Interviewer: The target is a putative CheW protein from Ectothiorhodospiraceae, possibly one domain of it: MSDAQESLSCFIVPVTEHHLLLPQPAVAEVVTQQFMREIPGAPPWLTGLVEWRNEQVPVVSVETLMGAAPEPRNRLQRMLVMHGLEQFPGLTYYALQVRGIPHPLKIRPQDLEASSEPDPGDGSIARRVRASGVTCLIPTLERIEGLLKEYLQRL

The starting design is a 68-residue minibinder: MRRRRRRRRRDRGLTREEEQFELMLELIRMMIRFLRALMKRNGGNGEALREYLEELLEFRRRFRRERQ

The predicted pose of the binder on its target:
């Protein structure tokens, strides 16, 4: 009988130009929405609000946070509803804009390699890695939630 | 010389092996934080969540010891 090796349960999910590597417990639901409400005056990375389970959930583009140009809005959007960390009261959920279905992946320490290429932007939003041979970004979710909460509190 | 490559890696203050180790620790830390948040929402009654959290805490302890 083989010994179980410790691993982390993650999702890998495509966005526009990248793949994100996310901890499985961070994801509440994969949704496809037909309507997203714009927030007037919002920064480009805060793409809008969606109603999900009777809540208004802000939607973030990780790539735009890193400096990519915002994509044109489509009527049909796919997103991952994320659990907010409890350290930011009032942000129970938010969403990440995605282009595909999250694929489960178990990551052992040997499956994770640092990339020789630089982190995108100034490196504060995501770290570039290779996970089981796939080039991915690990978003700094705590920082993303902090930026989102800071902006929403000013409204 | 190797200045351009060294500068990129040293901008984060870590060697390649240290970067790999820190990335894994970052993932483990994030997993633990989200599991704790989910347990709070379930009132601490999620036996499967608690068992997974305990396994991750032990994993983190062992993983850190490998560094030392």
């Amino acid at each position: 009988m083989s010994d179980a090796q410790e691993s982390l349960s993650c999702f890998i999910v495509p966005v526009t130009e990248h793949h994100l590597l996310l901890p499985q417990p961070a994801v509440a639901e994969v949704v496809t929405q037909q309507f997203m409400r714009e927030i007037p005056g919002a920064p480009p990375w805060l793409t809008g609000l969606v109603e999900w389970r009777n809540e208004q959930v802000p939607v973030v583009s990780v790539e735009t946070l890193m400096g990519a140009a915002p994509e044109p809005r489509n009527r049909l959007q796919r997103m991952l509803v994320m659990h907010g960390l409890e350290q930011f009261p009032g942000l129970t959920y938010y969403a990440l804009q995605v282009r595909g279905i999250p694929h489960p992946l178990k990551i052992r320490p040997q499956d994770l390699e640092a990339s020789s290429e630089p982190d995108p932007g100034d490196g504060s939003i995501a770290r570039r890695v290779r996970a089981s041979g796939v080039t991915c970004l690990i978003p700094t979710l705590e920082r993303i939630e902090g930026l989102l909460k800071e902006y929403l509190q000013r409204l | 010389m190797r200045r351009r490559r060294r500068r990129r890696r040293r901008d984060r203050g870590l060697t390649r092996e240290e970067e790999q180790f820190e990335l894994m620790l970052e993932l483990i830390r994030m997993m633990i934080r989200f599991l704790r948040a989910l347990m709070k929402r379930n009132g601490g009654n999620g036996e499967a969540l608690r068992e997974y959290l305990e396994e991750l805490l032990e994993f983190r302890r062992r993983f850190r010891r490998e560094r030392q």

How does it sit?

Designer: All structures and binding outcomes here are computed, not measured. The binder's first helix lays Leu23, Leu27, Met30 and Met31 across a hydrophobic target surface including Leu8, Pro23, Leu112, Val129 and Ile138. Further along, binder Phe34 meets target Pro25 and Leu85, and binder Arg41 hydrogen-bonds to target His83. The second helix reaches target Glu6 through Phe59 and Arg62.

Interviewer: How does Phe34His + Glu55Arg rank against the start?

Designer: It appears to bind more strongly and becomes the best design so far. His34 keeps the phenylalanine's contacts with target Pro25, Ala26, Leu85 and Leu141 but loses His83, while binder Met30 gains target Ile138 and Leu141. Position 55 has no steady contact either way. A smaller, more polar ring may fit better, though neither swap is isolated.

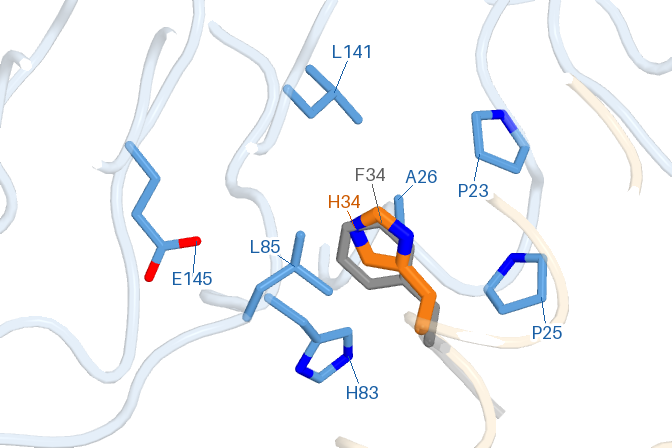
Phe34His near target Pro25, Ala26 and Leu85, with the old side chain gray, the new orange and target residues blue. Only one of the repeated predictions is pictured each time, with dashes for its possible hydrogen bonds; a bond that most other predictions lack is treated as absent in the text.

Interviewer: Which way does Ala37Glu + Phe59Pro shift affinity?

Designer: Likely far downward, with no reliable placement on the target. Ala37 touched target Leu85, and Phe59 touched Glu6, Leu8 and Pro109. Proline may disrupt the second helix, and glutamate may sit poorly against leucine.

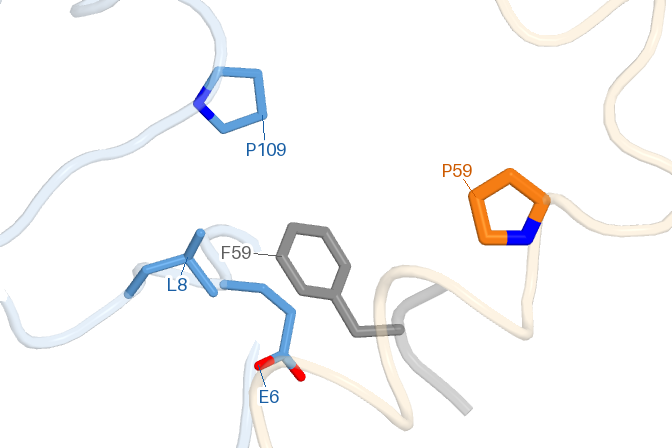
Phe59Pro, overlaid on the earlier pose, with target Glu6, Leu8 and Pro109.

Interviewer: Is binding diminished in Arg16Tyr + Leu23Gly + Leu35Phe?

Designer: Yes, predicted binding falls sharply. Tyr16 gains a closer contact with target Ala114 and Phe35 keeps Pro25, but Gly23 only grazes the Leu112 and Val129 patch that leucine covered. Losing that side chain is the likeliest cause.

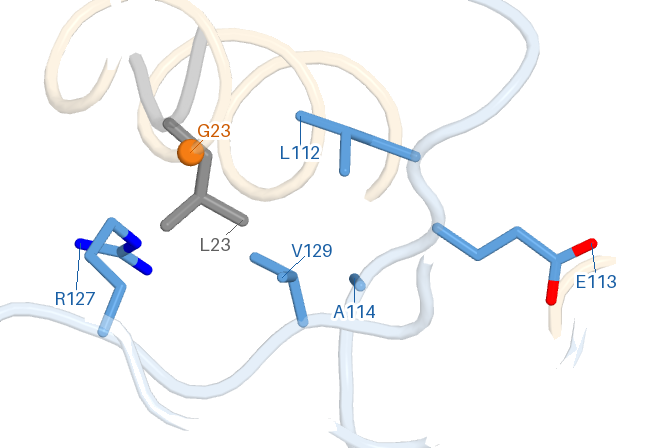
Leu23Gly with target Leu112, Ala114 and Val129.

Interviewer: Which binds more strongly, Leu27Val + Arg41Asn or the best design so far?

Designer: The existing design, by a wide predicted margin. The binder shifts, and Val27 trades target Leu8 and Cys10 for Ile138. Asn41 loses the arginine's hydrogen bonds to target His83 and the Gly84 and Thr92 backbone. Both replacements may be too short.

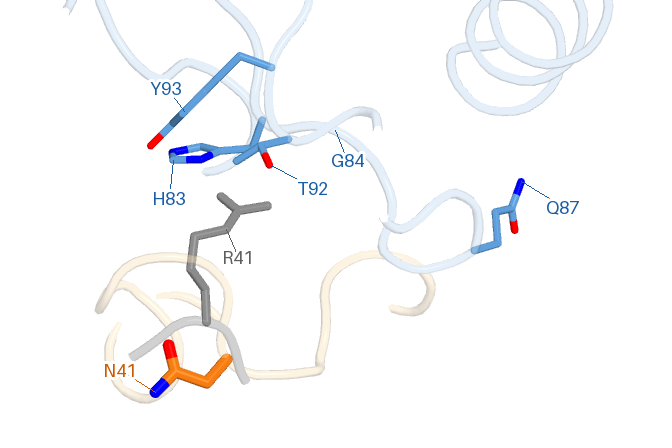
Arg41Asn with target His83, Gly84 and Thr92.

Interviewer: Where does Arg41Lys + Arg62Pro take affinity?

Designer: Probably down. Lys41 keeps only the hydrogen bond to target His83, perhaps because it lacks arginine's broad, multi-donor tip. Pro62 forfeits the salt bridge to target Glu6 and may distort its helix.

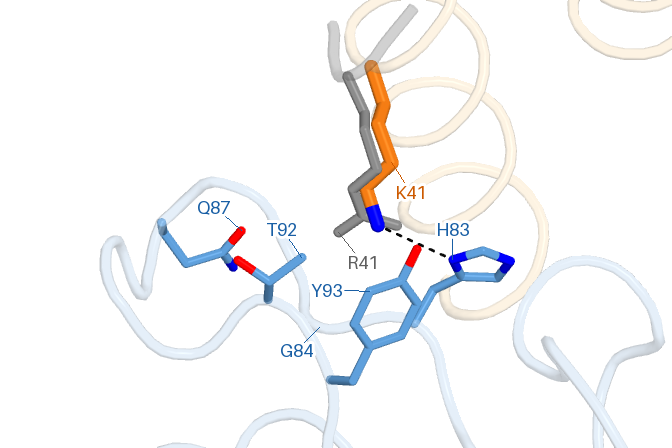
Arg41Lys with target His83, Gly84 and Thr92.

Interviewer: Does Arg3Val diminish binding?

Designer: No, it looks undiminished. Neither side chain holds a contact from this position in the binder's N-terminal tail. Swaps that merely tie are not kept.

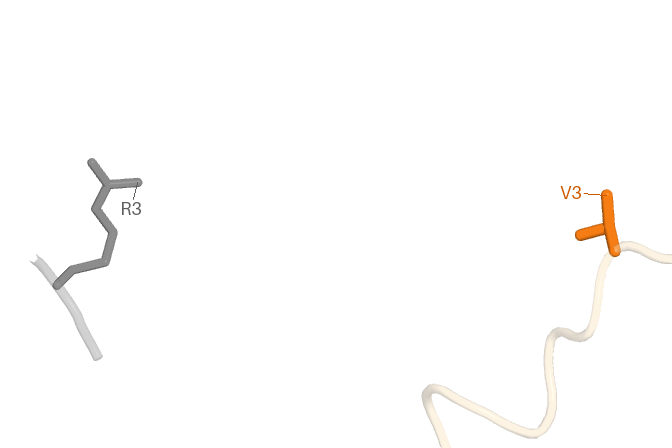
Arg3Val, with the old binder overlaid on the new pose and no target residue nearby.

Interviewer: How does Leu27Ile + His34Ile + Leu38Thr rank?

Designer: Far below the best design so far in predicted binding. Ile27 loses target Cys10 but gains Leu112, Val129 and Ile138. Ile34 retains only Leu141, and both it and Thr38 let go of target Pro25. Uncovering that region may be the cost.

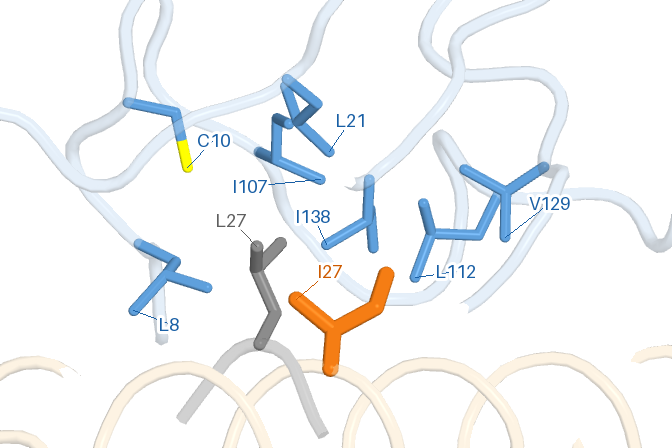
Leu27Ile with target Leu8, Cys10, Leu112 and Ile138.

Interviewer: Which direction does Arg4Ala move affinity?

Designer: Neither; it is likely unchanged. This tail position has no lasting target contact before or after.

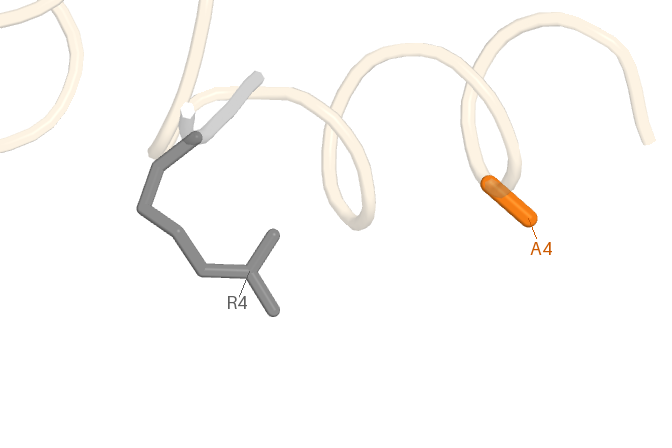
Arg4Ala, with the old binder overlaid on the new pose and no target residue nearby.

Interviewer: Is binding weakened by Met31Val + Leu56Gly?

Designer: Yes, in the prediction. Val31 still touches target Leu8, Pro23 and Pro25, and Gly56 loses just a faint contact with Leu8, so these contacts explain little. Valine may fill the space less well, or glycine may loosen the second helix.

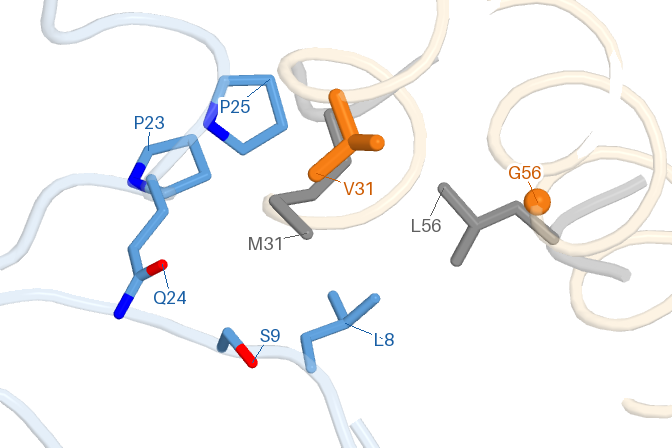
Met31Val + Leu56Gly with target Leu8, Pro23 and Pro25.

Interviewer: How does Leu23Ile compare with the best design so far?

Designer: The mutant appears stronger and is carried forward. Ile23 keeps target Leu112, Ala114 and Val129 and adds Arg127. Binder Glu22 and Arg29 gain salt bridges to target Arg127 and Glu142, respectively. Branching closer to the backbone may suit this patch while remaining hydrophobic.

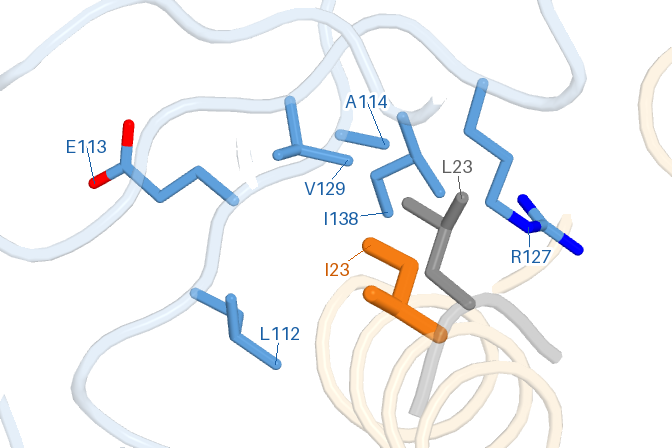
Leu23Ile with target Leu112, Ala114, Arg127 and Val129.

Interviewer: How does affinity shift with Glu22Arg + Leu27His + Ile28Val?

Designer: Steeply downward, by prediction, and no dependable pose emerges. Arg22 could repel target Arg127, the glutamate's former partner. His27 brings polarity where leucine met target Leu8, Cys10, Leu21 and Ile138, and Val28 shortens a side chain that touched Leu8. Any could contribute.

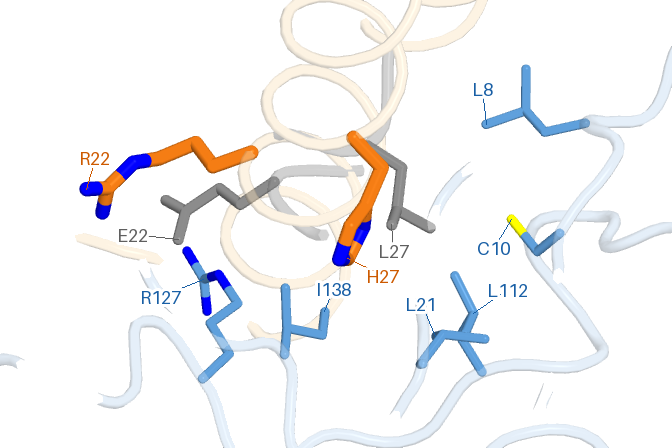
Leu27His + Glu22Arg, overlaid on the earlier pose, with target Leu8, Leu21, Arg127 and Ile138.

Interviewer: Does Arg9Tyr reduce binding?

Designer: No, predicted binding holds. Neither residue engages the target steadily from the tail.

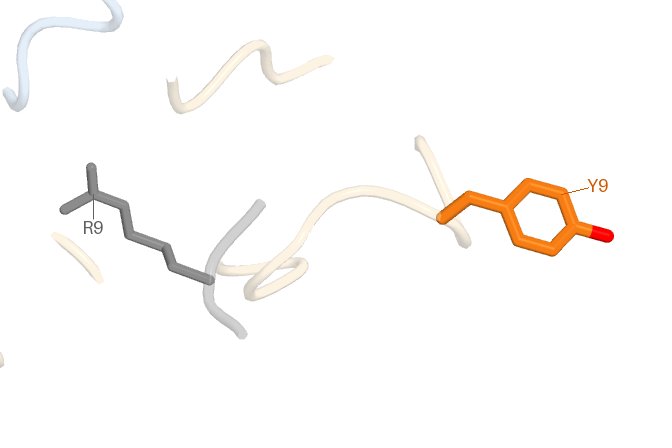
Arg9Tyr, with the old binder overlaid on the new pose and no target residue nearby.

Interviewer: Which is stronger, Met30Asp or the best design so far?

Designer: The existing design is predicted to be much stronger. Methionine lay against target Pro23, Ile138 and Leu141, whereas aspartate just brushes Pro23. A short, charged side chain presumably leaves this hydrophobic patch unfilled and is costly to strip of water.

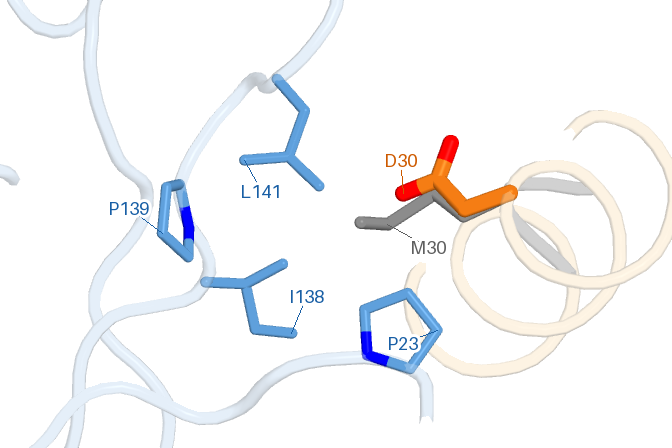
Met30Asp with target Pro23, Ile138 and Leu141.

Interviewer: Which way does Arg3Val move affinity, now with Ile23 present?

Designer: Neither way, as modelled. The position again stays out of the interface.

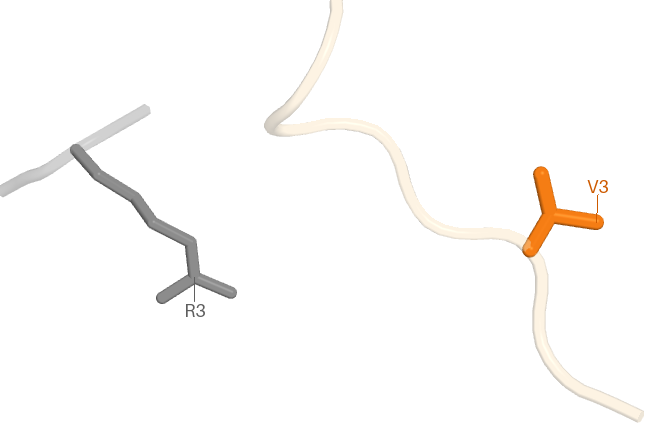
Arg3Val, with the old binder overlaid on the new pose and no target residue nearby.

Interviewer: Is binding diminished in Glu26Ile + Arg33His?

Designer: No, it appears about equal. Ile26 replaces a salt bridge to target Arg127 with packing. His33 replaces one to Glu142 with a hydrogen bond and loses Leu85. These two salt bridges seem replaceable.

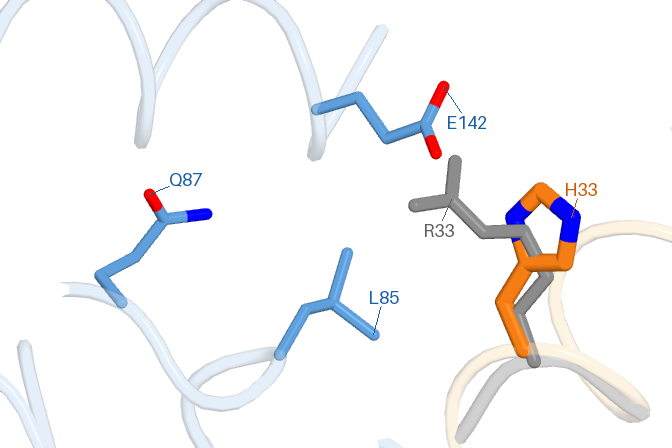
Arg33His with target Leu85 and Glu142.

Interviewer: How does Leu27Ile rank alone?

Designer: It looks equivalent to the best design so far. Ile27 retains target Leu8 and Ile138 while losing Cys10 and Leu21. A similarly sized hydrophobe seems sufficient, which suggests that the earlier triple mutant suffered mainly at positions 34 or 38.

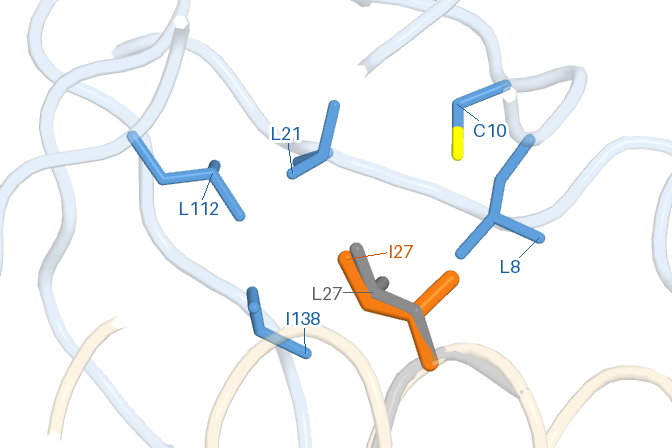
Leu27Ile with target Leu8, Cys10, Leu21 and Ile138.

Interviewer: Which way does Arg4Ala + Met24Ala + Phe59Leu shift affinity?

Designer: Likely upward, so all three are kept. Ala24 gives up target Leu8, Arg108 and Leu112 but retains Pro109; Leu59 gives up Leu8 but retains Glu6. Binder Phe21 gains target Pro109, and Gln20 gains Gln110. Less bulk may let the helix settle. Ala4 has no steady contact and was neutral alone, pointing to one or both of the other swaps.

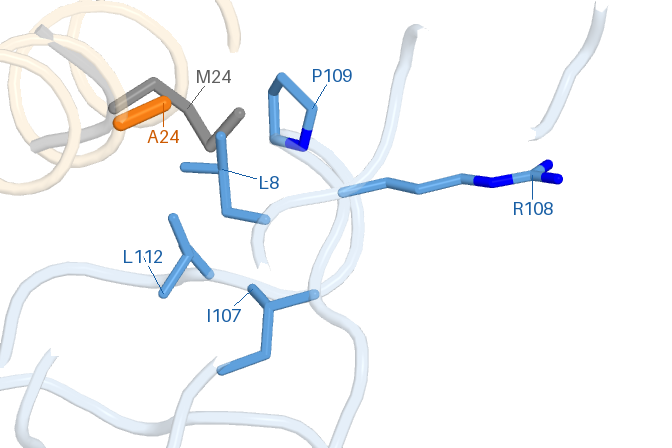
Met24Ala with target Leu8, Arg108, Pro109 and Leu112.

Interviewer: Does Lys40Arg weaken binding?

Designer: No, the prediction stays level. Lysine skims target Glu86 and arginine skims Leu85, so neither seems to contribute much.

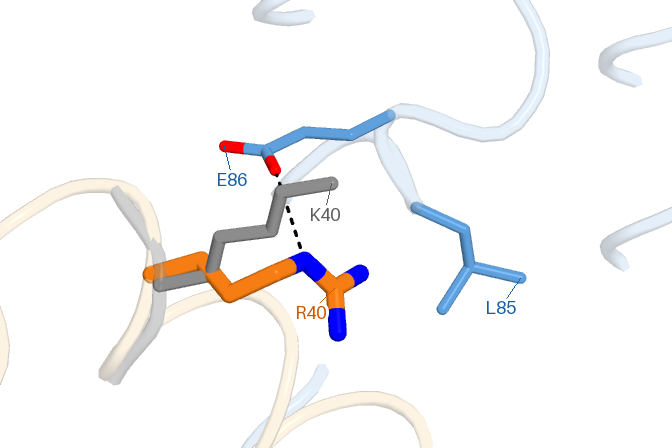
Lys40Arg with target Leu85 and Glu86.

Interviewer: How does Arg7Asn + Phe21His + Met39Leu rank?

Designer: The best design so far is predicted to bind more strongly. His21 loses the phenylalanine's contact with target Pro109, while positions 7 and 39 have no steady contacts either way. The lost ring packing is a plausible cause, though it is not isolated.

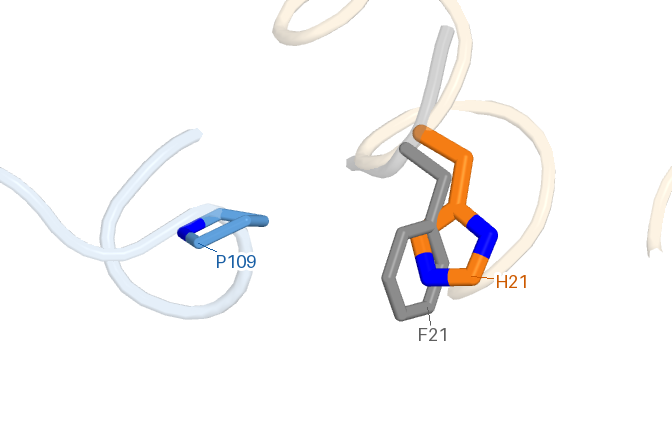
Phe21His with target Pro109.

Interviewer: Which design comes out best overall?

Designer: The one carrying Arg4Ala + Leu23Ile + Met24Ala + Phe34His + Glu55Arg + Phe59Leu. It has a confidently modelled interface and far better predicted binding than the start: MRRARRRRRRDRGLTREEEQFEIALELIRMMIRHLRALMKRNGGNGEALREYLERLLELRRRFRRERQ

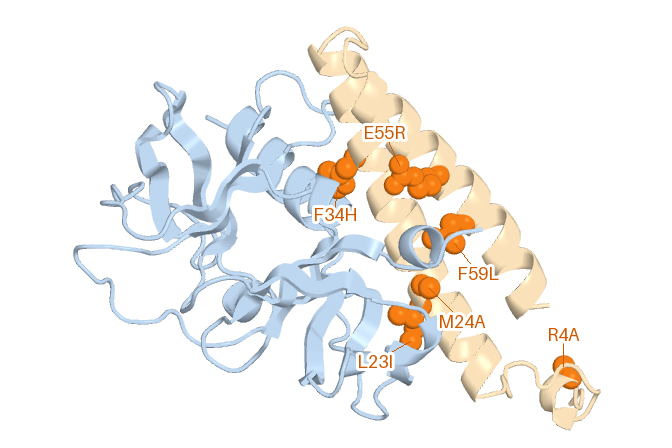
The final complex, with the target pale blue, the binder pale orange and changed side chains as orange spheres.

Interviewer: What does this target want from a binder?

Designer: The predictions favor a hydrophobic stripe along the first helix: isoleucine at 23 against target Leu112 and Val129, leucine or isoleucine at 27 against Leu8 and Ile138, and methionine at 30 and 31 around Pro23. With less certainty, since those swaps came in groups, they favor Phe21 and a small residue at 24 by target Pro109, His34 by Pro25, Leu38 and Arg41 by His83, and Leu59 and Arg62 by Glu6.

The tail and binder positions 26, 33 and 40 tolerate the swaps tried. The predictions argue against aspartate at 30 and, more tentatively, against shrinking the stripe's side chains or making them polar, and against proline or glycine within the helices.